Our target was a PilT domain-containing protein from Chromatiaceae. Its binding site was mostly helical, a surface of alanines, threonines, prolines and larger hydrophobic residues, with several glutamates among them.

The target sequence: MNPPLKTLFDISVLVDALTNAEHPAPESSAALTLAATGHITGYVCAATIESLHDLLARTHGYPGASAKLSALRAMLEIAPVDAEVIDSAMGLGWRYFDDALIHECARVNGLDRVISLNAPDFDAATLPVLAPGELLRQVQAAAA

We began with this 83-residue minibinder, which faced the site with its first two helices: SREERREELVDRLFELQEEIIEEIEENPEKYSPRMIRLGNLANEAVFAFGYYRKSKDPEEKDELLDEIEEILDEIEEILEEPR

Modelled complex:
């Protein structure tokens, strides 16, 4: 029996799911269901938390952003960012440093894949980078 | 058992989320108060499952499953209403 795959959620998927009240984001929300129920082991990069709080505070105020982050922490583990992660991301030389950081955070911490709405922006990714719909379909196919 | 109940509610949530996704795909350029409500309820259930997974208190776990079931019942009721 294999353990659930370790999936790193980038900020795009998390913002999409957490701002669902303003427009539906059903695939991003369903991907979070996989983490909430243990079908995958979900992670968020430690560096993402500060950016996410800032974005959420714009629409929900500081207490509302904190509440949403607390709820997220109930279902996602933290993938740490140390000097190795940062040095490795800088060494990639990718066009978008944030994407390199997310990718290397997943790789250095031994995670299996990244989920993002911006998969094409992950230049020469060495881990799978999936859209939420792709993740849902892969999990459904494995269950079939 | 509590774990069996949890598994049944997980299955219900996935089925309902798929129905919500299909309804949005039928009308992807527009979204309505109905679809916002359905999305919000699904999110409430997701977060309740997250809290369930982290909880170590049996009474809290039972209360969370009760809450989840009520949320899923409401989603089903809305989906049965005319659009």
């Amino acid at each position: 029996m294999n353990p659930p795959l370790k999936t790193l959620f980038d900020i795009s998927v998390l913002v999409d799911a957490l701002t669902n009240a303003e427009h539906p984001a059903p695939e991003s929300s369903a991907a979070l269901t996989l983490a909430a129920t243990g079908h995958i082991t979900g992670y968020v990069c430690a560096a993402t938390i500060e950016s996410l709080h800032d974005l959420l505070a714009r629409t929900h105020g500081y207490p509302g952003a904190s509440a949403k982050l607390s709820a997220l922490r109930a279902m996602l583990e933290i993938a740490p960012v140390d000097a190795e992660v940062i040095d490795s991301a800088m060494g990639l030389g990718w066009r978008y440093f944030d994407d390199a950081l997310i990718h290397e955070c997943a790789r250095v911490n031994g995670l299996d894949r990244v989920i993002s709405l911006n998969a094409p922006d992950f230049d020469a990714a060495t881990l799978p980078v999936l859209a939420p719909g792709e993740l849902l379909r892969q999990v459904q196919a494995a269950a079939a | 058992s509590r774990e069996e109940r949890r598994e049944e509610l997980v299955d219900r949530l996935f089925e309902l989320q798929e129905e919500i996704i299909e309804e949005i795909e039928e009308n992807p350029e527009k979204y309505s108060p109905r679809m916002i409500r359905l999305g919000n309820l699904a999110n409430e259930a997701v977060f309740a499952f997250g809290y369930y997974r982290k909880s170590k208190d049996p009474e809290e776990k039972d209360e969370l499953l009760d809450e989840i079931e009520e949320i899923l019942d409401e989603i089903e009721e809305i989906l049965e209403e005319p659009r």

All structures and binding effects here were predicted by a model, and none was measured. A script chose the binder mutations, building each mutant on the best design so far, which we call the template.

## Mutant 1: positions 46 and 51

Bottom line on p.Val46Thr with p.Tyr51Phe: greatly improved predicted binding. On the binder's second helix, Thr46 kept valine's contacts with target Leu32, Thr33 and Met75 and added a hydrogen bond to that threonine. Binder Phe51 lay against target Ala71 and Ala74 as tyrosine had, but without a hydroxyl, which may suit those nonpolar neighbours. This mutant alone could not divide the credit, and both mutations entered the template.

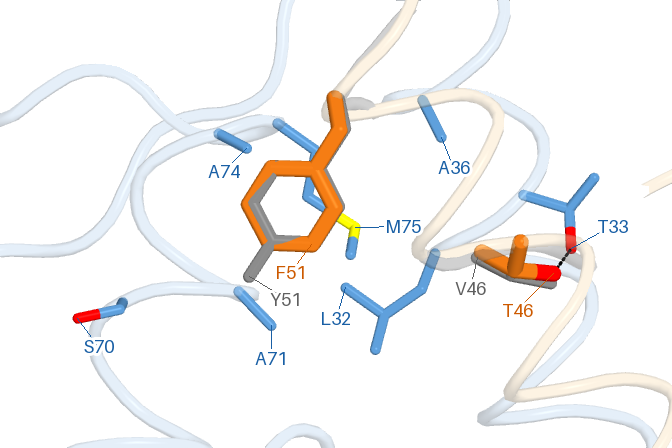
The p.Val46Thr and p.Tyr51Phe sites, with old side chains gray, new ones orange, and target residues, including Thr33, Ala71, Ala74 and Met75, blue. Throughout, dashed lines are the polar contacts of just the one model drawn; the text follows the consensus of the predictions, so the two can differ.

## Mutant 2: position 50

Our model suggested that p.Gly50Val severely hindered recognition of the target. The second-helix glycine had only grazed target Ala36, Ala74 and Met75. With valine, the binder could not be placed reliably, perhaps because a branched side chain had no room there.

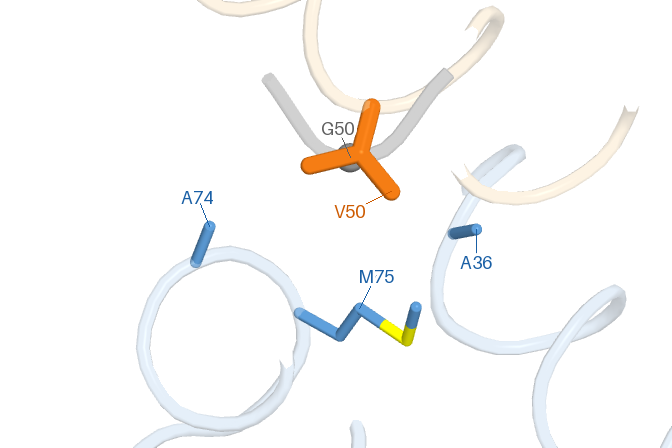
The p.Gly50Val site with target Ala36, Ala74 and Met75.

## Mutant 3: positions 13, 24 and 39

Predicted effect on affinity of p.Leu13Phe, p.Ile24His and p.Gly39Ala: beneficial. On the binder's first helix, Phe13 kept leucine's contact with target Thr33, while His24 stayed against target Pro26 and traded packing for a backbone hydrogen bond at target Pro24. Binder Ala39 rested on target Asn20, where glycine had made a backbone hydrogen bond. Any of these might have helped, and all three were carried forward.

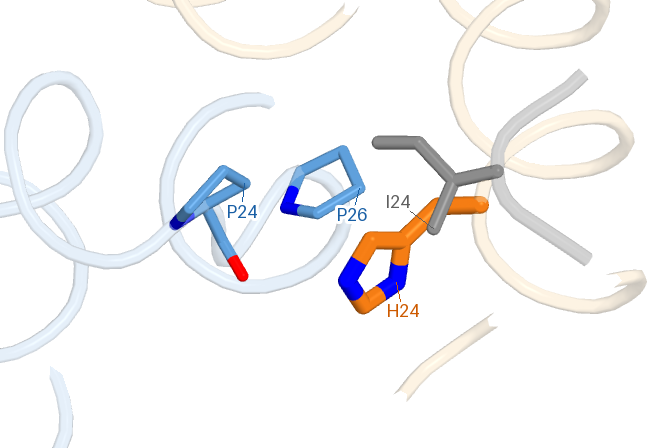
The p.Ile24His site with target Pro24 and Pro26.

## Mutant 4: positions 20 and 21

Taken as a pair, p.Ile20Val and p.Ile21Phe were predicted to give much looser binding than the template. Binder Val20 still met target Pro26, but Phe21 lost that proline and kept only target Glu27. Binder Gln17 also lost target Ala30 and its hydrogen bond to target Thr33, suggesting that the first helix sat less well.

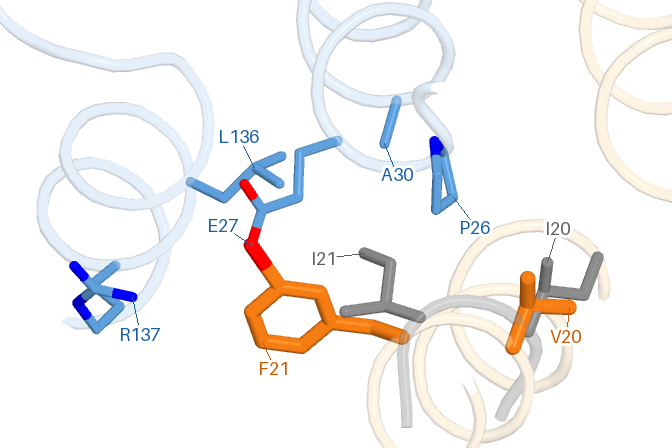
The p.Ile21Phe and p.Ile20Val sites with target Pro26, Glu27 and Ala30.

## Mutant 5: position 17

Incorporating p.Gln17Lys sharply reduced computed affinity. The binder's glutamine had hydrogen-bonded to target Thr33; lysine lay along target Ala30 and Thr33 but bonded to target Ser29 instead. A positive charge with no acidic partner was plausibly costly here.

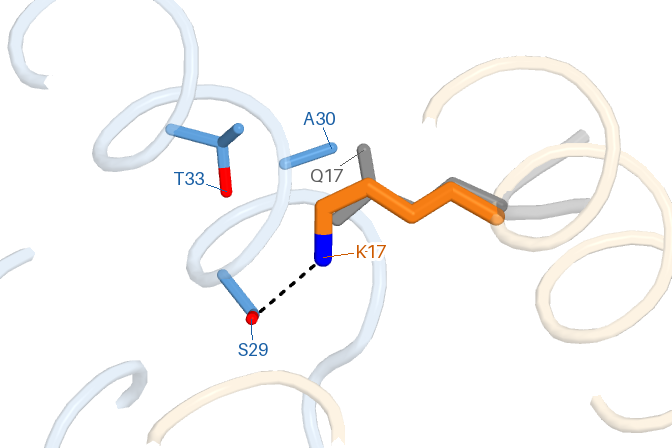
The p.Gln17Lys site with target Ser29, Ala30 and Thr33.

## Mutant 6: positions 42 and 49

Bottom line on p.Ala42Leu with p.Phe49Tyr: much poorer predicted binding. On the binder's second helix, Leu42 only brushed target Ser29, as alanine had, and Tyr49 kept the contacts with target Ala36 and Thr37. The contacts did not explain the loss.

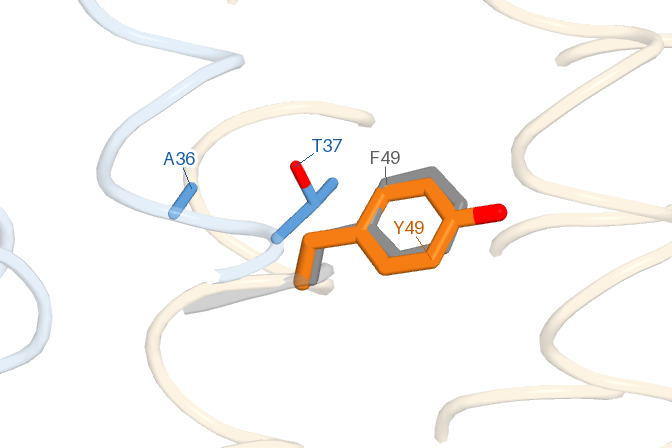
The p.Phe49Tyr site with target Ala36 and Thr37.

## Mutant 7: position 46

Our model suggested that p.Thr46Val left recognition about the same. This reversal removed the hydrogen bond to target Thr33 but preserved packing with target Leu32, Thr33 and Met75. The bond therefore seemed dispensable, pointing indirectly to binder position 51 for the first mutant's gain. The template kept threonine.

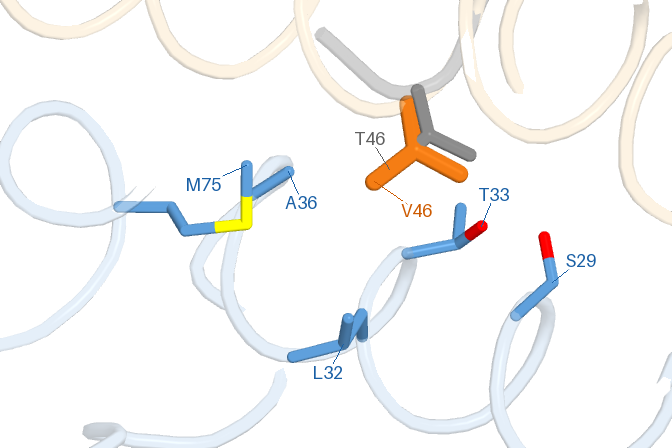
The p.Thr46Val site with target Leu32, Thr33 and Met75.

## Mutant 8: positions 17 and 31

Effect on affinity of p.Gln17Leu with p.Tyr31Glu: essentially none expected. Binder Leu17 touched target Ala30 and Thr33 without glutamine's hydrogen bond. In the binder's loop, Glu31 kept tyrosine's contacts with target His23 and Pro24 and added a hydrogen bond to the histidine. The mutations may have been neutral or cancelled out, and neither was kept.

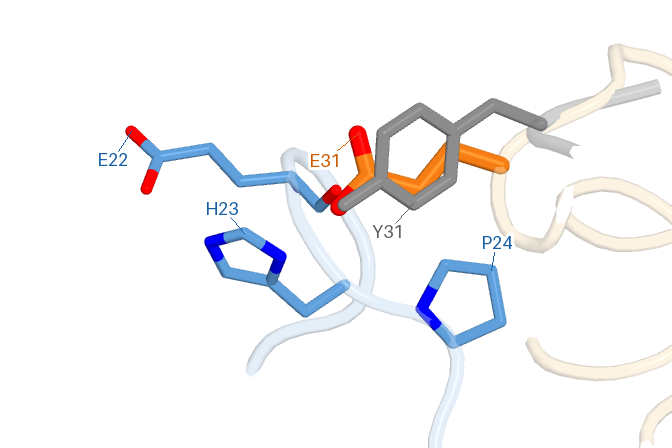
The p.Tyr31Glu site with target Glu22, His23 and Pro24.

## Mutant 9: positions 21 and 36

Taken as a whole, the mutant with p.Ile21Arg and p.Ile36Leu was predicted to bind less tightly than the template. Binder Arg21 retained target Pro26 and Glu27 and reached target Leu136, while binder Leu36 settled against target Pro24, which isoleucine had only skimmed. These added contacts left the decline unexplained, though the arginine notably formed no salt bridge with the glutamate.

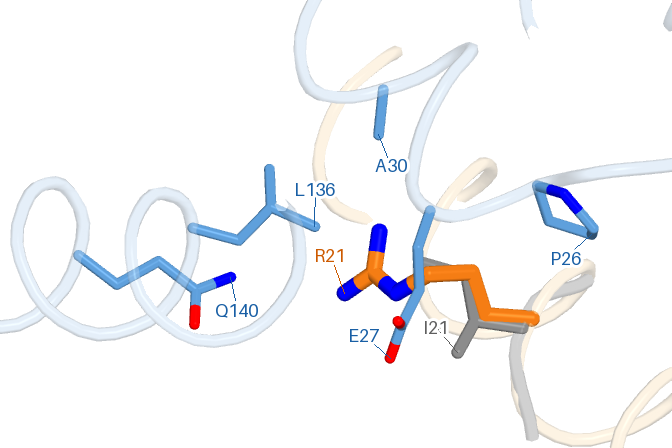
The p.Ile21Arg site with target Pro26, Glu27 and Leu136.

## Mutant 10: positions 13, 39 and 47

Incorporating p.Phe13Asp, p.Ala39Arg and p.Phe47Met greatly reduced modelled affinity. Binder Asp13 nearly lost target Thr33, and binder Met47 kept target Ala71 but gave up target Leu18 and Met75. Binder Arg39 left target Asn20 and gained backbone hydrogen bonds to target Asp16 and Thr19, plus a salt bridge to the aspartate. Losing two aromatic rings may have outweighed those gains, or arginine itself may have fitted poorly.

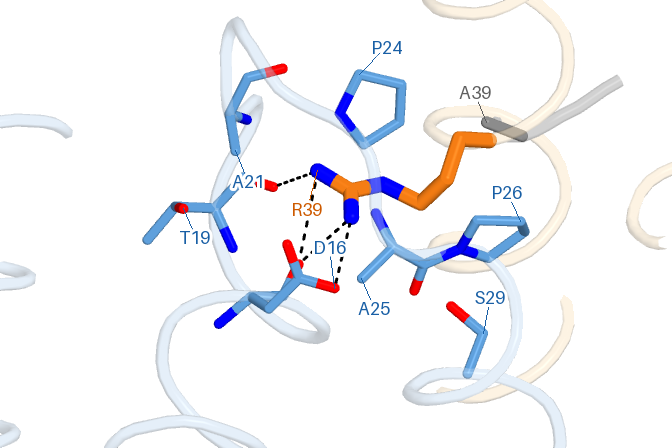
The p.Ala39Arg site with target Asp16, Thr19 and Pro24.

## Mutant 11: positions 21, 39 and 46

Bottom line on p.Ile21Tyr, p.Ala39Tyr and p.Thr46Ala: far poorer predicted binding. No trustworthy arrangement of the complex emerged. The tyrosines might have crowded target Pro26 and Asn20, or alanine might have left a gap beside target Thr33 and Met75.

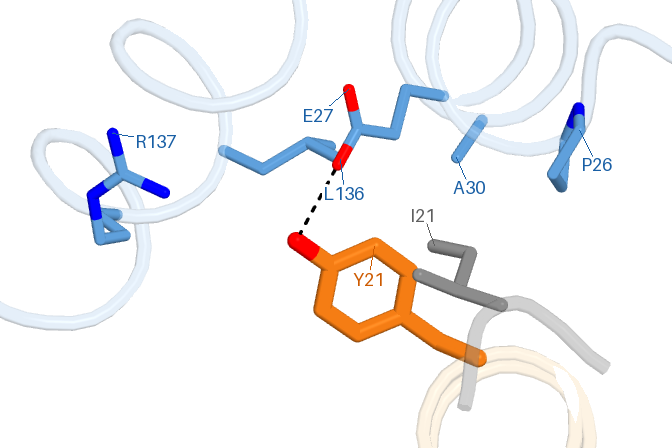
The p.Ile21Tyr site with target Pro26, Glu27 and Ala30.

## Mutant 12: position 6

Our model suggested that p.Arg6Gln hardly affected recognition. The arginine, early in the binder's first helix, had only grazed target Thr37, and glutamine made no lasting contact. There was apparently little to lose, and the template stood.

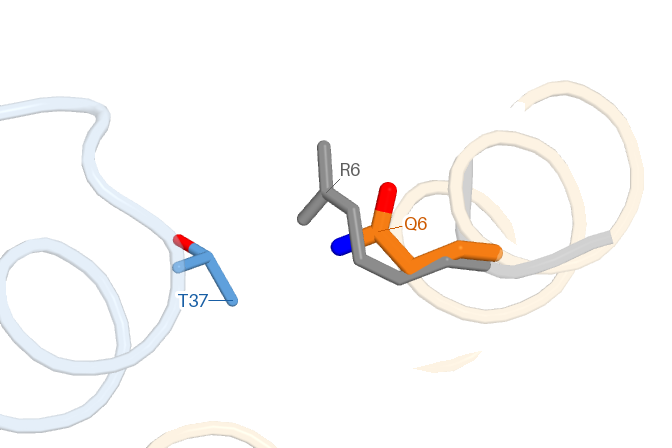
The p.Arg6Gln site with target Thr37.

## Mutant 13: position 53

Effect on affinity of p.Arg53His: little or none expected. The second-helix arginine had leaned on target Gly38, whereas histidine just brushed target Ala36. That contact seemed to count for little, and arginine stayed.

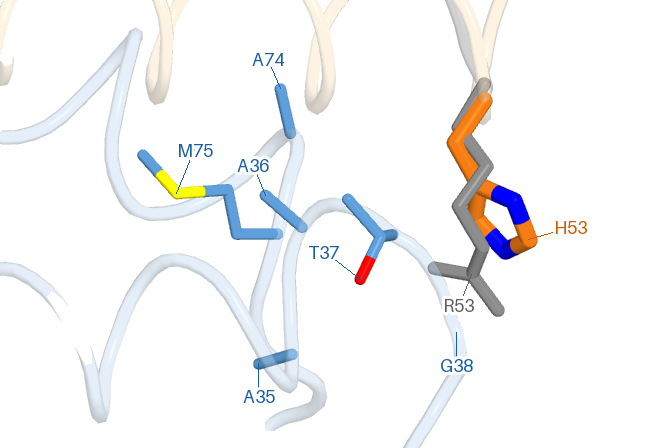
The p.Arg53His site with target Ala36 and Gly38.

## Mutant 14: positions 21 and 35

Taken together, p.Ile21Ser and p.Met35Trp were expected to give far weaker binding than the template. Binder Trp35 met target Pro24 as methionine had, but binder Ser21 lost target Glu27 and scarcely reached target Pro26. Binder Gln17 and His24 also lost their hydrogen bonds to the target. Isoleucine's nonpolar bulk may have helped seat the first helix, though tryptophan could share the blame.

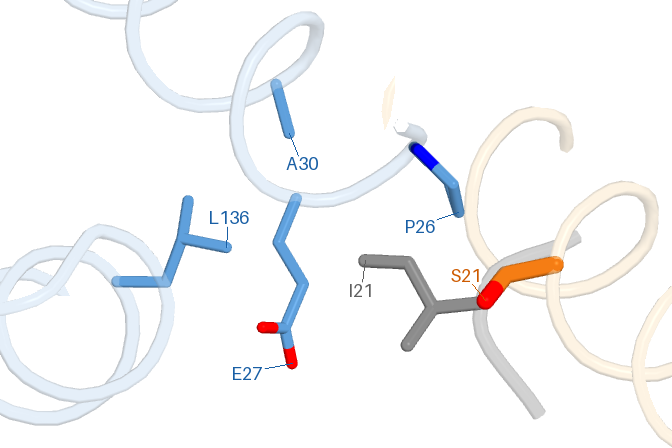
The p.Ile21Ser site with target Pro26 and Glu27.

## Mutant 15: position 49

Incorporating p.Phe49Gly did not appreciably alter predicted affinity. The binder's ring had covered target Ala36 and Thr37, while glycine hardly reached the alanine. Visible packing apparently need not contribute much. The template retained phenylalanine.

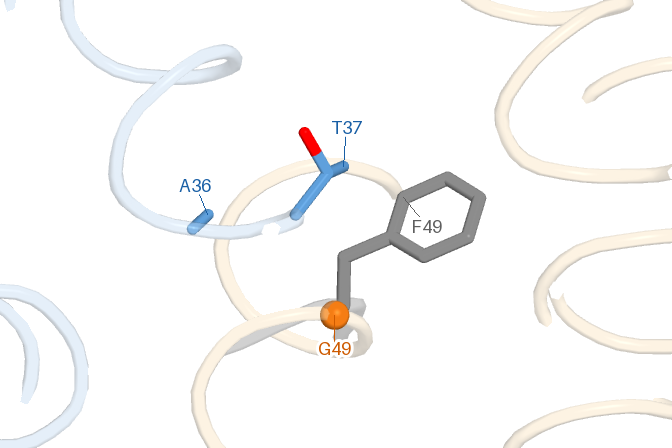
The p.Phe49Gly site with target Ala36 and Thr37.

## Mutant 16: position 31

Bottom line on p.Tyr31Ser: improved predicted binding. The binder's loop tyrosine had pressed against target His23 and Pro24, whereas serine only skimmed those residues and target Glu22. Contacts alone did not explain the gain, although a small polar residue may suit this loop. Serine joined the template.

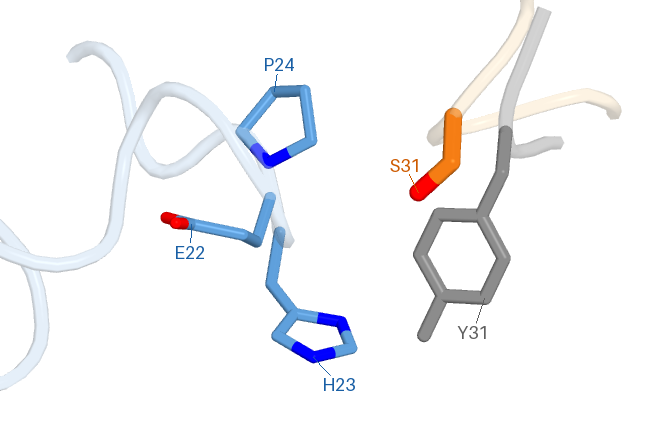
The p.Tyr31Ser site with target Glu22, His23 and Pro24.

## Mutant 17: positions 10 and 13

Our model suggested that p.Val10Tyr with p.Phe13Tyr hindered recognition. Binder Tyr10 kept target Thr37 and added target His39, and binder Tyr13 stayed on target Thr33. However, binder Asn40 and Thr46 lost target Ala21 and Leu32, respectively, so extra bulk on the first helix may have shifted the second.

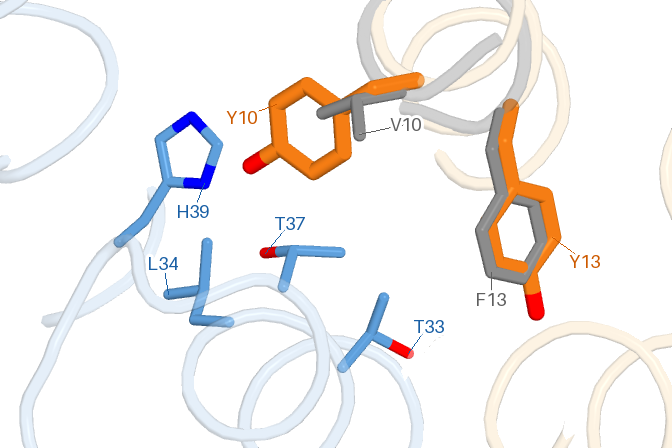
The p.Val10Tyr and p.Phe13Tyr sites with target Thr33, Thr37 and His39.

## Mutant 18: positions 18 and 43

Computed effect on affinity of p.Glu18Met with p.Asn43Asp: beneficial. Binder Met18 replaced a hydrogen bond to target Gln140 with packing against target Leu136 and Gln140, and nearby binder Phe14 gained target Val139 and Gln140. Binder Asp43 preserved asparagine's hydrogen bond to target Asn20. A broader hydrophobic patch was a plausible cause, but neither mutation was tested alone. Both were carried forward.

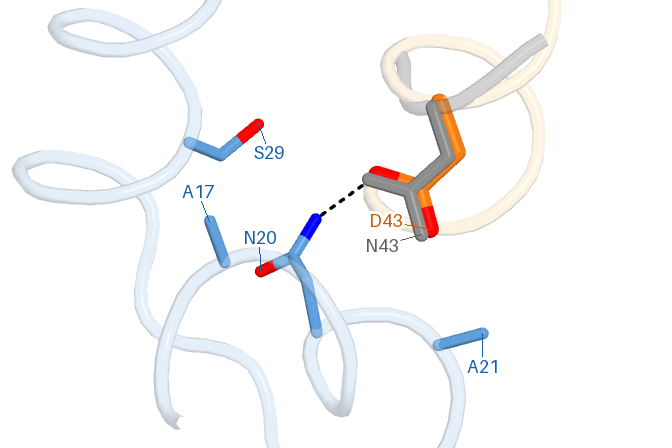
The p.Asn43Asp site with target Ala17, Asn20, Ala21 and Ser29.

## Mutant 19: position 51

Taken alone, the p.Phe51Leu mutant was predicted to bind about as tightly as the template. Leucine lost the ring's contact with target Ala74, and the salt bridge to target Glu77 passed from binder Arg53 to Lys54. The ring seemed dispensable, so the first mutant may have benefited mainly from shedding tyrosine's hydroxyl. Phenylalanine stayed.

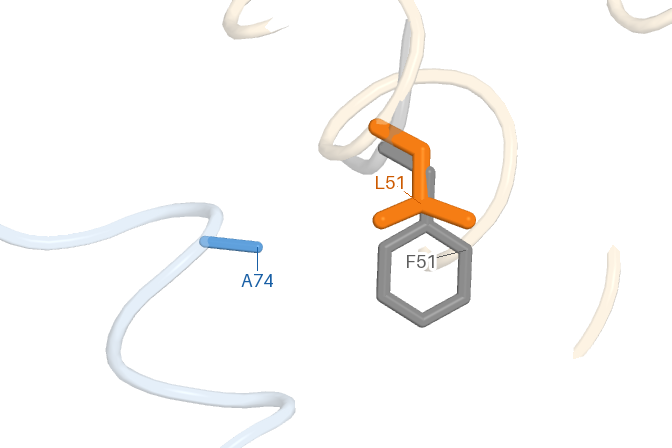
The p.Phe51Leu site with target Ala74.

## What this target wanted

The best design was mutant 18, predicted to bind far better than the start. It carried p.Leu13Phe, p.Glu18Met, p.Ile24His, p.Tyr31Ser, p.Gly39Ala, p.Asn43Asp, p.Val46Thr and p.Tyr51Phe.

Its sequence: SREERREELVDRFFELQMEIIEEHEENPEKSSPRMIRLANLADEATFAFGFYRKSKDPEEKDELLDEIEEILDEIEEILEEPR

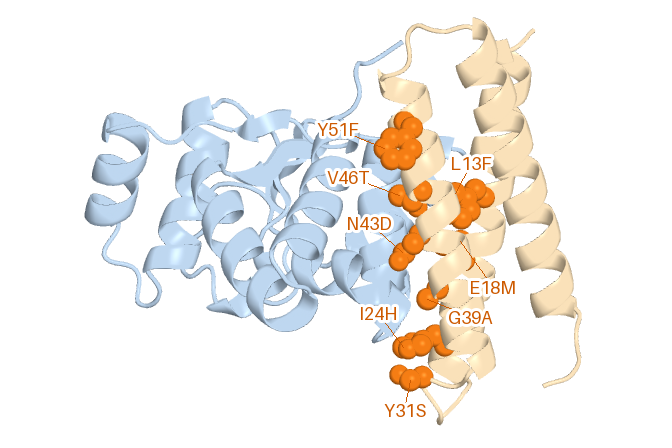
The final complex, with the target pale blue, the binder pale orange, and side chains that differ from the start as orange spheres.

On the binder's first helix, the predictions favored a largely hydrophobic face: Phe13 on target Thr33, Phe14 and Met18 on the patch formed by target Leu136, Val139 and Gln140, and Ile21 on target Pro26 and Glu27. Binder Gln17 and His24 supplied hydrogen bonds to target Thr33 and the backbone of target Pro24, and the loop did best with a small serine at position 31.

On the binder's second helix, they favored small residues at 39 and 50, threonine or valine at 46 against target Thr33 and Met75, and phenylalanine or leucine at 51. The best design also placed its Phe47 on target Ala71 and Met75 and bonded its Asp43 to target Asn20. Binder positions 6, 49 and 53 each tolerated the one substitution tested alone.

The predictions most clearly disfavored valine at binder position 50 and lysine at 17. Every mutant that replaced binder Ile21 or put a large residue at 39 also fared worse, though always alongside other mutations. Overall, they favored close, mostly nonpolar packing, and extra contacts or salt bridges did not by themselves make a better design.